Designing a nanobody against an anti-sigma factor antagonist

Target, an anti-sigma factor antagonist from Acidimicrobiales: MSDELSRPALLDVTVDRGATSTTILLAGDLDPATAPTLAAAIDEVVADPTVDALVLDLAGLAFVDSSGLRAFVTAREALADRGTGLVLRNPSPNTRRLLDITGLGEIIAVE

Starting binder, a nanobody of 113 residues: QVQLQESGGGLVQAGGSLRLSCAASGNIFSNYAFGWYRQAPGKEREFVAAIIEDGDTRYADSVKGRFTISRDNAKNTVYLQMNSLKPEDTAVYYCASSVNGYWGQGTQVTVSS

Here is the predicted structure of the unmutated complex.
Amino acid sequence: MSDELSRPALLDVTVDRGATSTTILLAGDLDPATAPTLAAAIDEVVADPTVDALVLDLAGLAFVDSSGLRAFVTAREALADRGTGLVLRNPSPNTRRLLDITGLGEIIAVE
Amino acid sequence: QVQLQESGGGLVQAGGSLRLSCAASGNIFSNYAFGWYRQAPGKEREFVAAIIEDGDTRYADSVKGRFTISRDNAKNTVYLQMNSLKPEDTAVYYCASSVNGYWGQGTQVTVSS
């Protein structure tokens, strides 16, 4: 008996490219199952040498756990290698608390 | 709601070791993250270490290589093993969880030269 789940993406990722900065808008759930979707979007931005700053807009993020935050750490590390800044924008109160507990708010700008 | 109790602090000479414990009461699920923070007199609280639900860890640069955070889910306890202690590690150490923010009362660590 197959009980394979085939479901739509639980994280929508929208990329809004500006002149020198790019904003990735996140909507839905960020967890270990959806983190690869965010990682792929970040890899595309990192491949573009004209991007000086990346903003992750968290306003639409309905759920995030601490395992899902690993994507933010990986993004920060990849962007630091080429001197590109990373900003997290519009975290919910729960997301902000998680950023504080894990120490990410000390190494990634949050607005 | 989770209540946290730190223990294991004390006076130790520079170069020595201490192991801090953070015992959690109430319902603790293995899918929660925990962190250690410290605050020296007259300074702001600073991040020390965190462990997330899958066991991955993060450390402040000032303690990396000297401190190790770990968890024992059977005992609902998080540990901070502190080796090669320096006088600048002197502080009150607090633990916190991702569920309820910061709950610990703190344990004093004093490192003498």

The site is mostly helical, with target S66, L69, R70 and V73 on one side and the stretch from R97 to L104 on the other. The nanobody's CDR2 loop reaches both, while its framework residues Y37 and F47 rest against target I101, T102 and G103. Numbering is sequential along each chain, not an antibody scheme. All structures and binding effects here are computed, and none is measured in a laboratory. Every substitution is in the binder, and each variant is compared with the running best, initially the starting design.

We begin with E53V/V99Q. Binder E53 hydrogen-bonds to target S66 but lies near the like charge of D65, and V99, in CDR3, grazes target R97. The pair is expected to reduce affinity. No reliable pose emerges, so the cause is unclear.

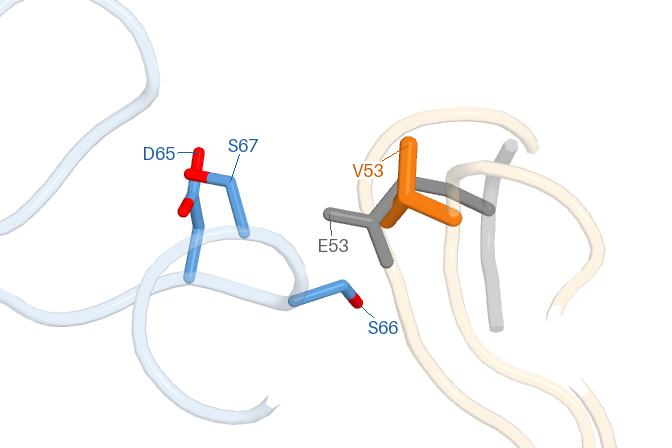
E53V beside target D65, S66 and S67, with the old side chain gray, the new one orange and target residues blue. Here and below, any dashes link polar atoms that lie close in one sampled model; the text follows the consensus of the predictions, so the two can differ.

G35K/E53Y replaces the same glutamate and a CDR1 glycine that lightly touches target I101. The predicted effect is negative. The pose is uncertain, though a long, charged lysine may fit poorly where there was no side chain.

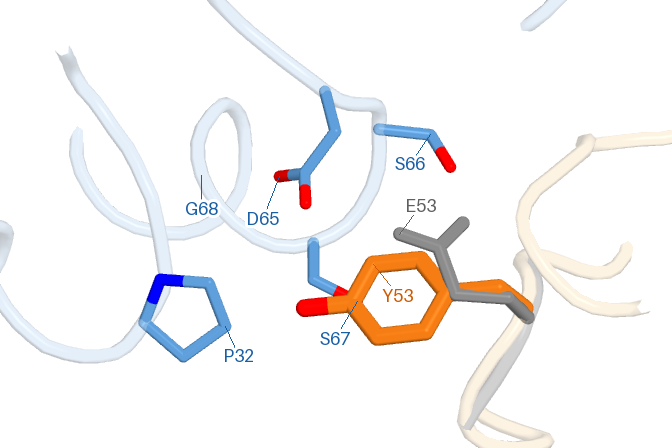
E53Y, laid onto the earlier pose, near target D65 and S66.

D54N/V99A neutralizes an aspartate that forms a salt bridge with target R70 and shortens the valine near target R97. Predicted affinity is about unchanged, and the running best stays. The charge at 54 may be dispensable, but there is no dependable pose to support this.

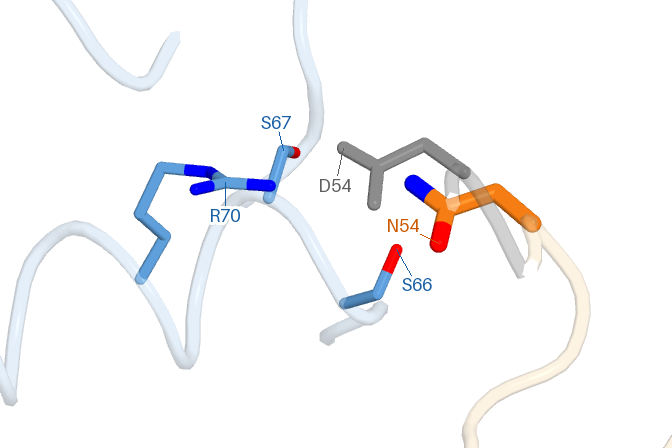
D54N beside target S66, S67 and R70.

In F34E/G101R, binder F34 has only faint contact with target I101, and binder G101 with target R97. This variant is expected to reduce affinity. Its placement is unresolved, but position 34 usually points into a nanobody's core, where a charge is costly, and the new arginine might repel R97.

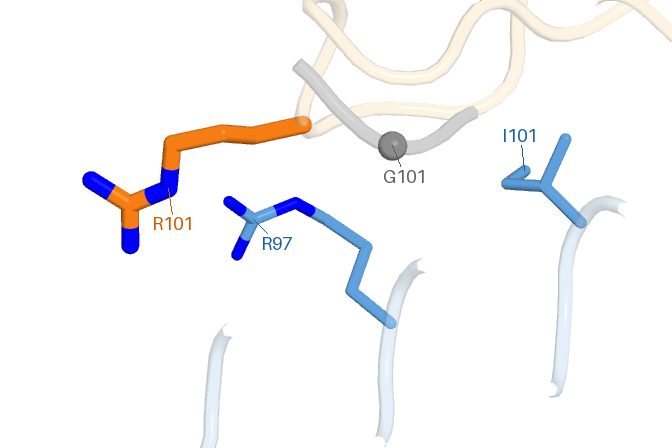
G101R, laid onto the earlier pose, near target R97 and I101.

D54G/A96V removes the aspartate paired with target R70 and enlarges an alanine that brushes target I101. The predicted effect is negative. Without a trustworthy pose, we cannot tell loop flexibility at 54 from crowding at 96.

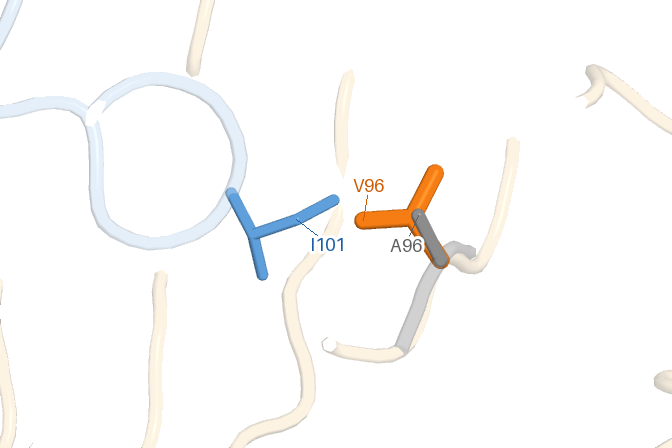
A96V, laid onto the earlier pose, near target I101.

F34Y/S98Y adds a hydroxyl to the phenylalanine near target I101 and replaces a CDR3 serine that skims target R97, L98 and I101. Affinity is expected to fall. The model settles on no clear pose, and a ring at 98 may need more room than it has.

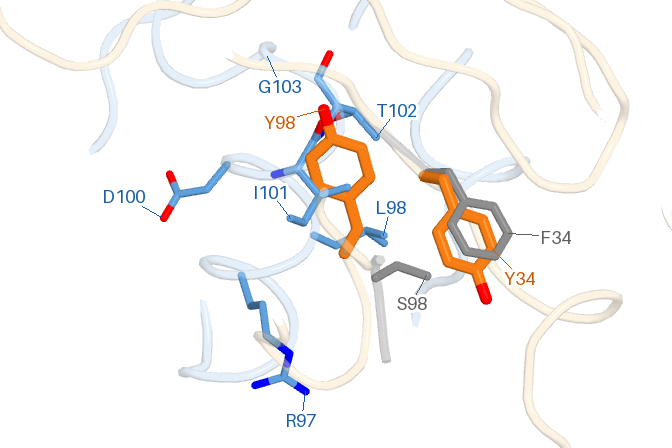
S98Y and F34Y, laid onto the earlier pose, near target R97, L98 and I101.

E53Y/S98L exchanges the glutamate bonded to target S66 and that same serine for larger side chains. Here the predicted effect is negative, again with an uncertain pose. Both variants carrying Y53 fare poorly, but neither tests it alone.

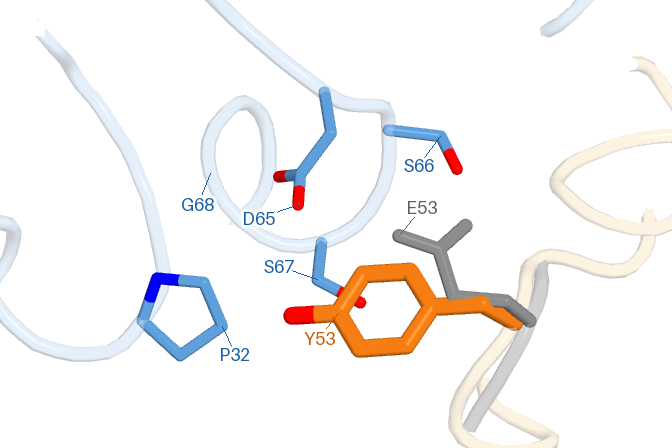
E53Y, laid onto the earlier pose, beside target D65, S66 and S67.

Consider I52D/R58V. Binder I52 packs against target S66, while R58 hydrogen-bonds to the backbone of target T102 and G103 and leans on L104. The substitutions are expected to reduce affinity. No pose is dependable, but aspartate offers little nonpolar surface, and a valine side chain cannot donate hydrogen bonds.

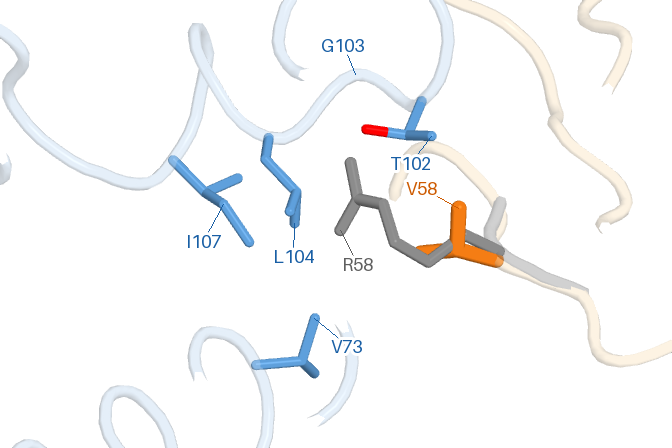
R58V, laid onto the earlier pose, near target T102, G103 and L104.

I52L/D56Y reshapes the side chain against target S66 and replaces another aspartate salt-bridged to target R70. The pair is expected to enhance affinity and becomes the running best. L52 keeps the S66 contact, and Y56 packs against R70. Binder E53 gains a bond to the S66 backbone, while F47 stops packing on target E106. An aromatic ring can lie along an arginine, which plausibly repays the lost salt bridge, though the two substitutions share the credit.

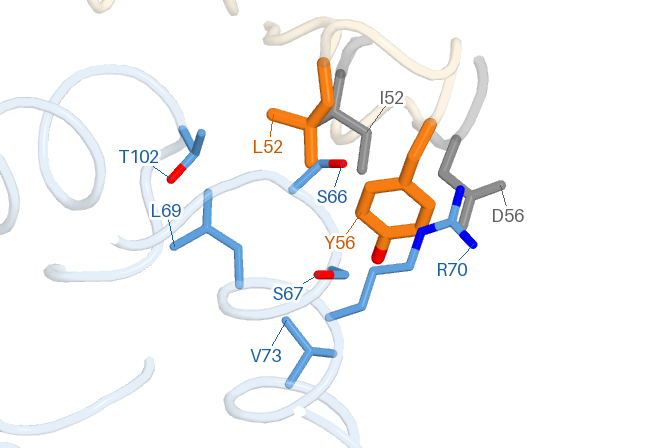
I52L and D56Y beside target S66, R70 and V73.

On this background, D54E/S98F lengthens the remaining acidic partner of target R70 and replaces the serine near target R97, L98 and I101. The predicted effect is strongly negative. The pose is unresolved, and although glutamate keeps the charge, its extra reach or the bulk at 98 could spoil the fit.

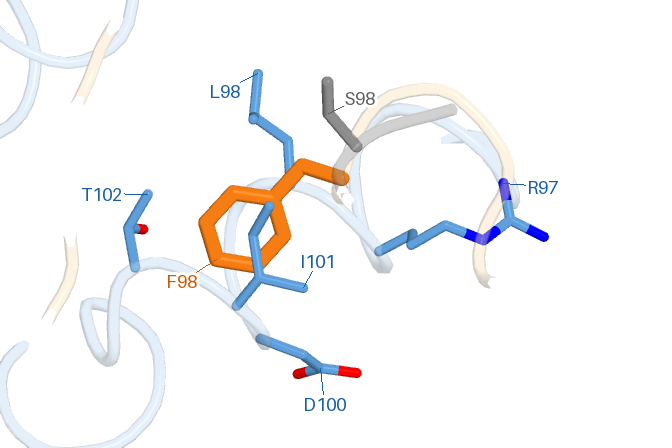
S98F, laid onto the earlier pose, near target R97, L98 and I101.

L52F/S98F puts rings in place of the leucine against target S66 and the same serine. This is expected to reduce affinity sharply. No convincing pose results, and suspicion falls on F98, shared with the previous variant, without clearing F52.

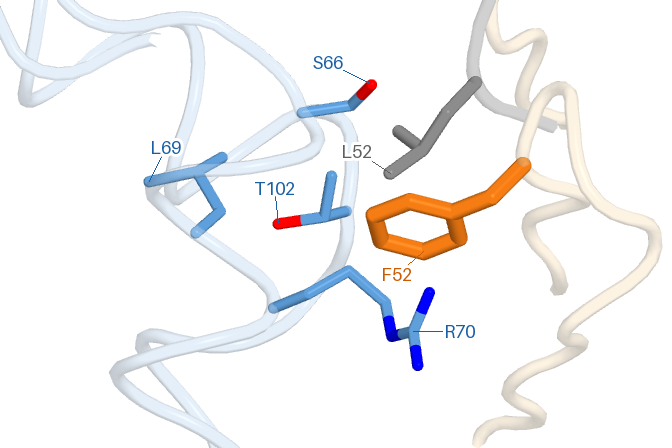
L52F among target S66, L69, R70 and T102.

R58V/S98L combines substitutions seen before, at the arginine bonded to the target's T102 and G103 backbone and the serine near target L98. A large loss of affinity is predicted. With the pose in doubt, missing hydrogen bonds and crowding both remain candidates.

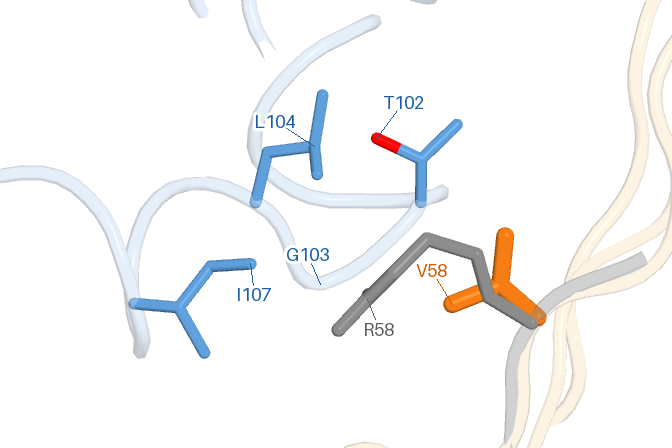
R58V, laid onto the earlier pose, beside target T102, G103 and L104.

A33I/R58N enlarges a CDR1 alanine that scarcely reaches target I101 and shortens that backbone-binding arginine. The predicted effect is positive, and both substitutions enter the running best. I33 packs against target S66 and T102, N58 keeps a hydrogen bond to the T102 backbone, and L52 now reaches T102 too. Binder E53 loses its backbone bond to S66 but no longer sits close to D65. Fuller packing around T102 probably helps, and asparagine, unlike valine, remains a donor.

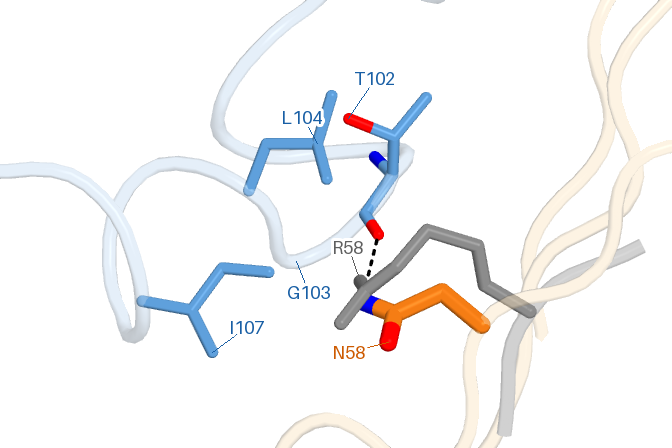
R58N beside target T102, G103 and L104.

Next is Y56R/S98Y. Binder Y56 by now rests on target R70 and V73, and S98 makes a backbone hydrogen bond to target R97. The variant is expected to reduce affinity greatly. Its pose is unreliable, but it may combine repulsion from R70 with excess bulk at 98.

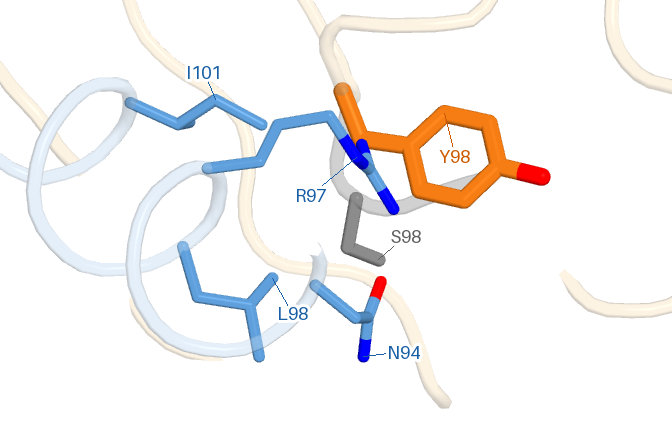
S98Y, laid onto the earlier pose, near target N94, R97, L98 and I101.

G35S/E53V changes the glycine grazing target I101 and the glutamate that bonds to and packs against target S66. It is expected to enhance affinity greatly and takes over as the running best. S35 hydrogen-bonds to the I101 backbone, V53 packs on S66 and bonds to it through its own backbone, and binder F47 gains contact with I101. Serine seems small enough to add a bond where lysine may not fit. E53V also appeared in the unfavorable first variant, so its partner substitution or the background probably matters.

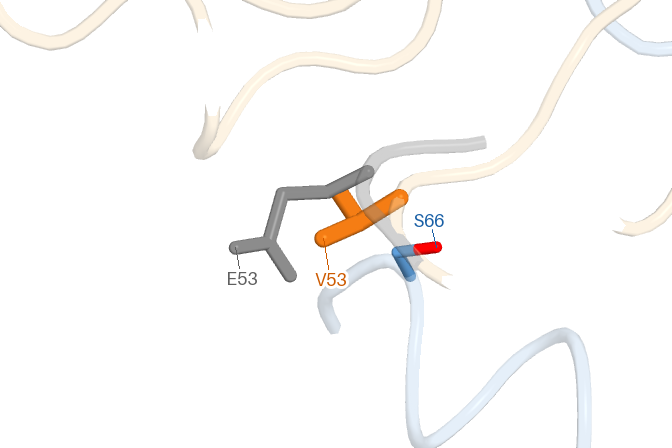
E53V beside target S66.

S98V/V99Q alters the serine whose backbone bonds to target R97 and a valine now without steady target contact. The predicted effect is negative. V98 keeps the bond and packs against target L98, I101 and T102, while Q99 just brushes R97 and L98. These added contacts do not explain the loss. Both variants carrying Q99 fare poorly, so it may contribute.

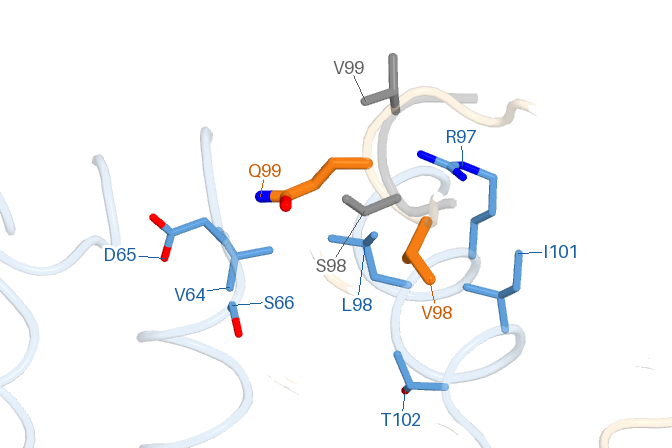
S98V and V99Q near target R97, L98, I101 and T102.

In I33M/N100Q, binder I33 packs against target S66 and T102, and N100 makes a backbone hydrogen bond to target R97. The predicted effect is roughly neutral, leaving the running best in place. M33 trades T102 for target L69, Q100 has no lasting contact, and binder F47 loses target I101. Methionine's new packing may offset these losses.

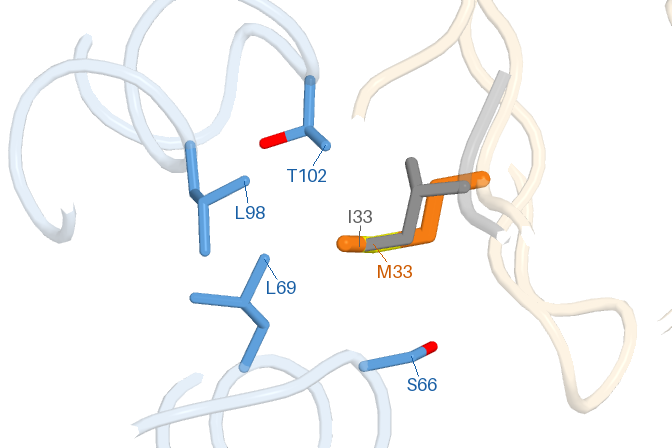
I33M among target S66, L69, L98 and T102.

I33A/S98D trims the isoleucine on target S66 and T102 and puts a charge on the residue bonded to target R97. Affinity is expected to drop steeply. A33 hardly reaches its former partners, while D98 keeps the backbone bond, hydrogen-bonds to target S66 and packs on L98. Lost packing at 33 and a partly buried charge at 98 could each outweigh the new bond.

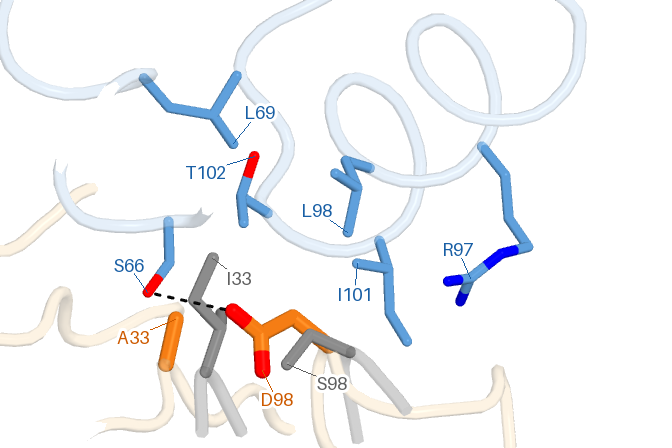
S98D and I33A near target S66, R97, L98 and T102.

The best design overall carries A33I/G35S/I52L/E53V/D56Y/R58N. It is expected to enhance affinity greatly over the start, and its modelled interface is moderately confident.

Final binder: QVQLQESGGGLVQAGGSLRLSCAASGNIFSNYIFSWYRQAPGKEREFVAAILVDGYTNYADSVKGRFTISRDNAKNTVYLQMNSLKPEDTAVYYCASSVNGYWGQGTQVTVSS

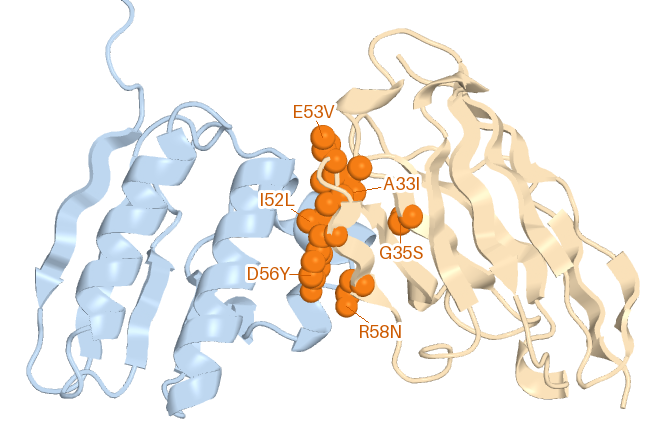
The final complex, with the target pale blue, the binder pale orange and side chains that differ from the start as orange spheres.

The predictions favor nonpolar packing around target S66 and T102, supplied by binder I33, L52 and V53, with methionine apparently tolerable at 33. Framework F47 and A50 also cover T102. They favor hydrogen bonds to the target backbone from D100 to G103, made by binder Y37, a small S35 and N58, which in the final model reaches both T102 and G103 and packs on L104. Target R70 suits an aromatic at binder 56 alongside D54, although the need for that charge is unproven. Binder S98 and N100 hold target R97 through backbone bonds.

The predictions argue for keeping serine at binder 98, since every variant replacing it fares worse. They also discourage lysine at 35, aspartate or phenylalanine at 52, tyrosine at 53, arginine at 56, valine at 58 and a return to alanine at 33. Because all substitutions come in pairs, these single-position preferences remain inferences.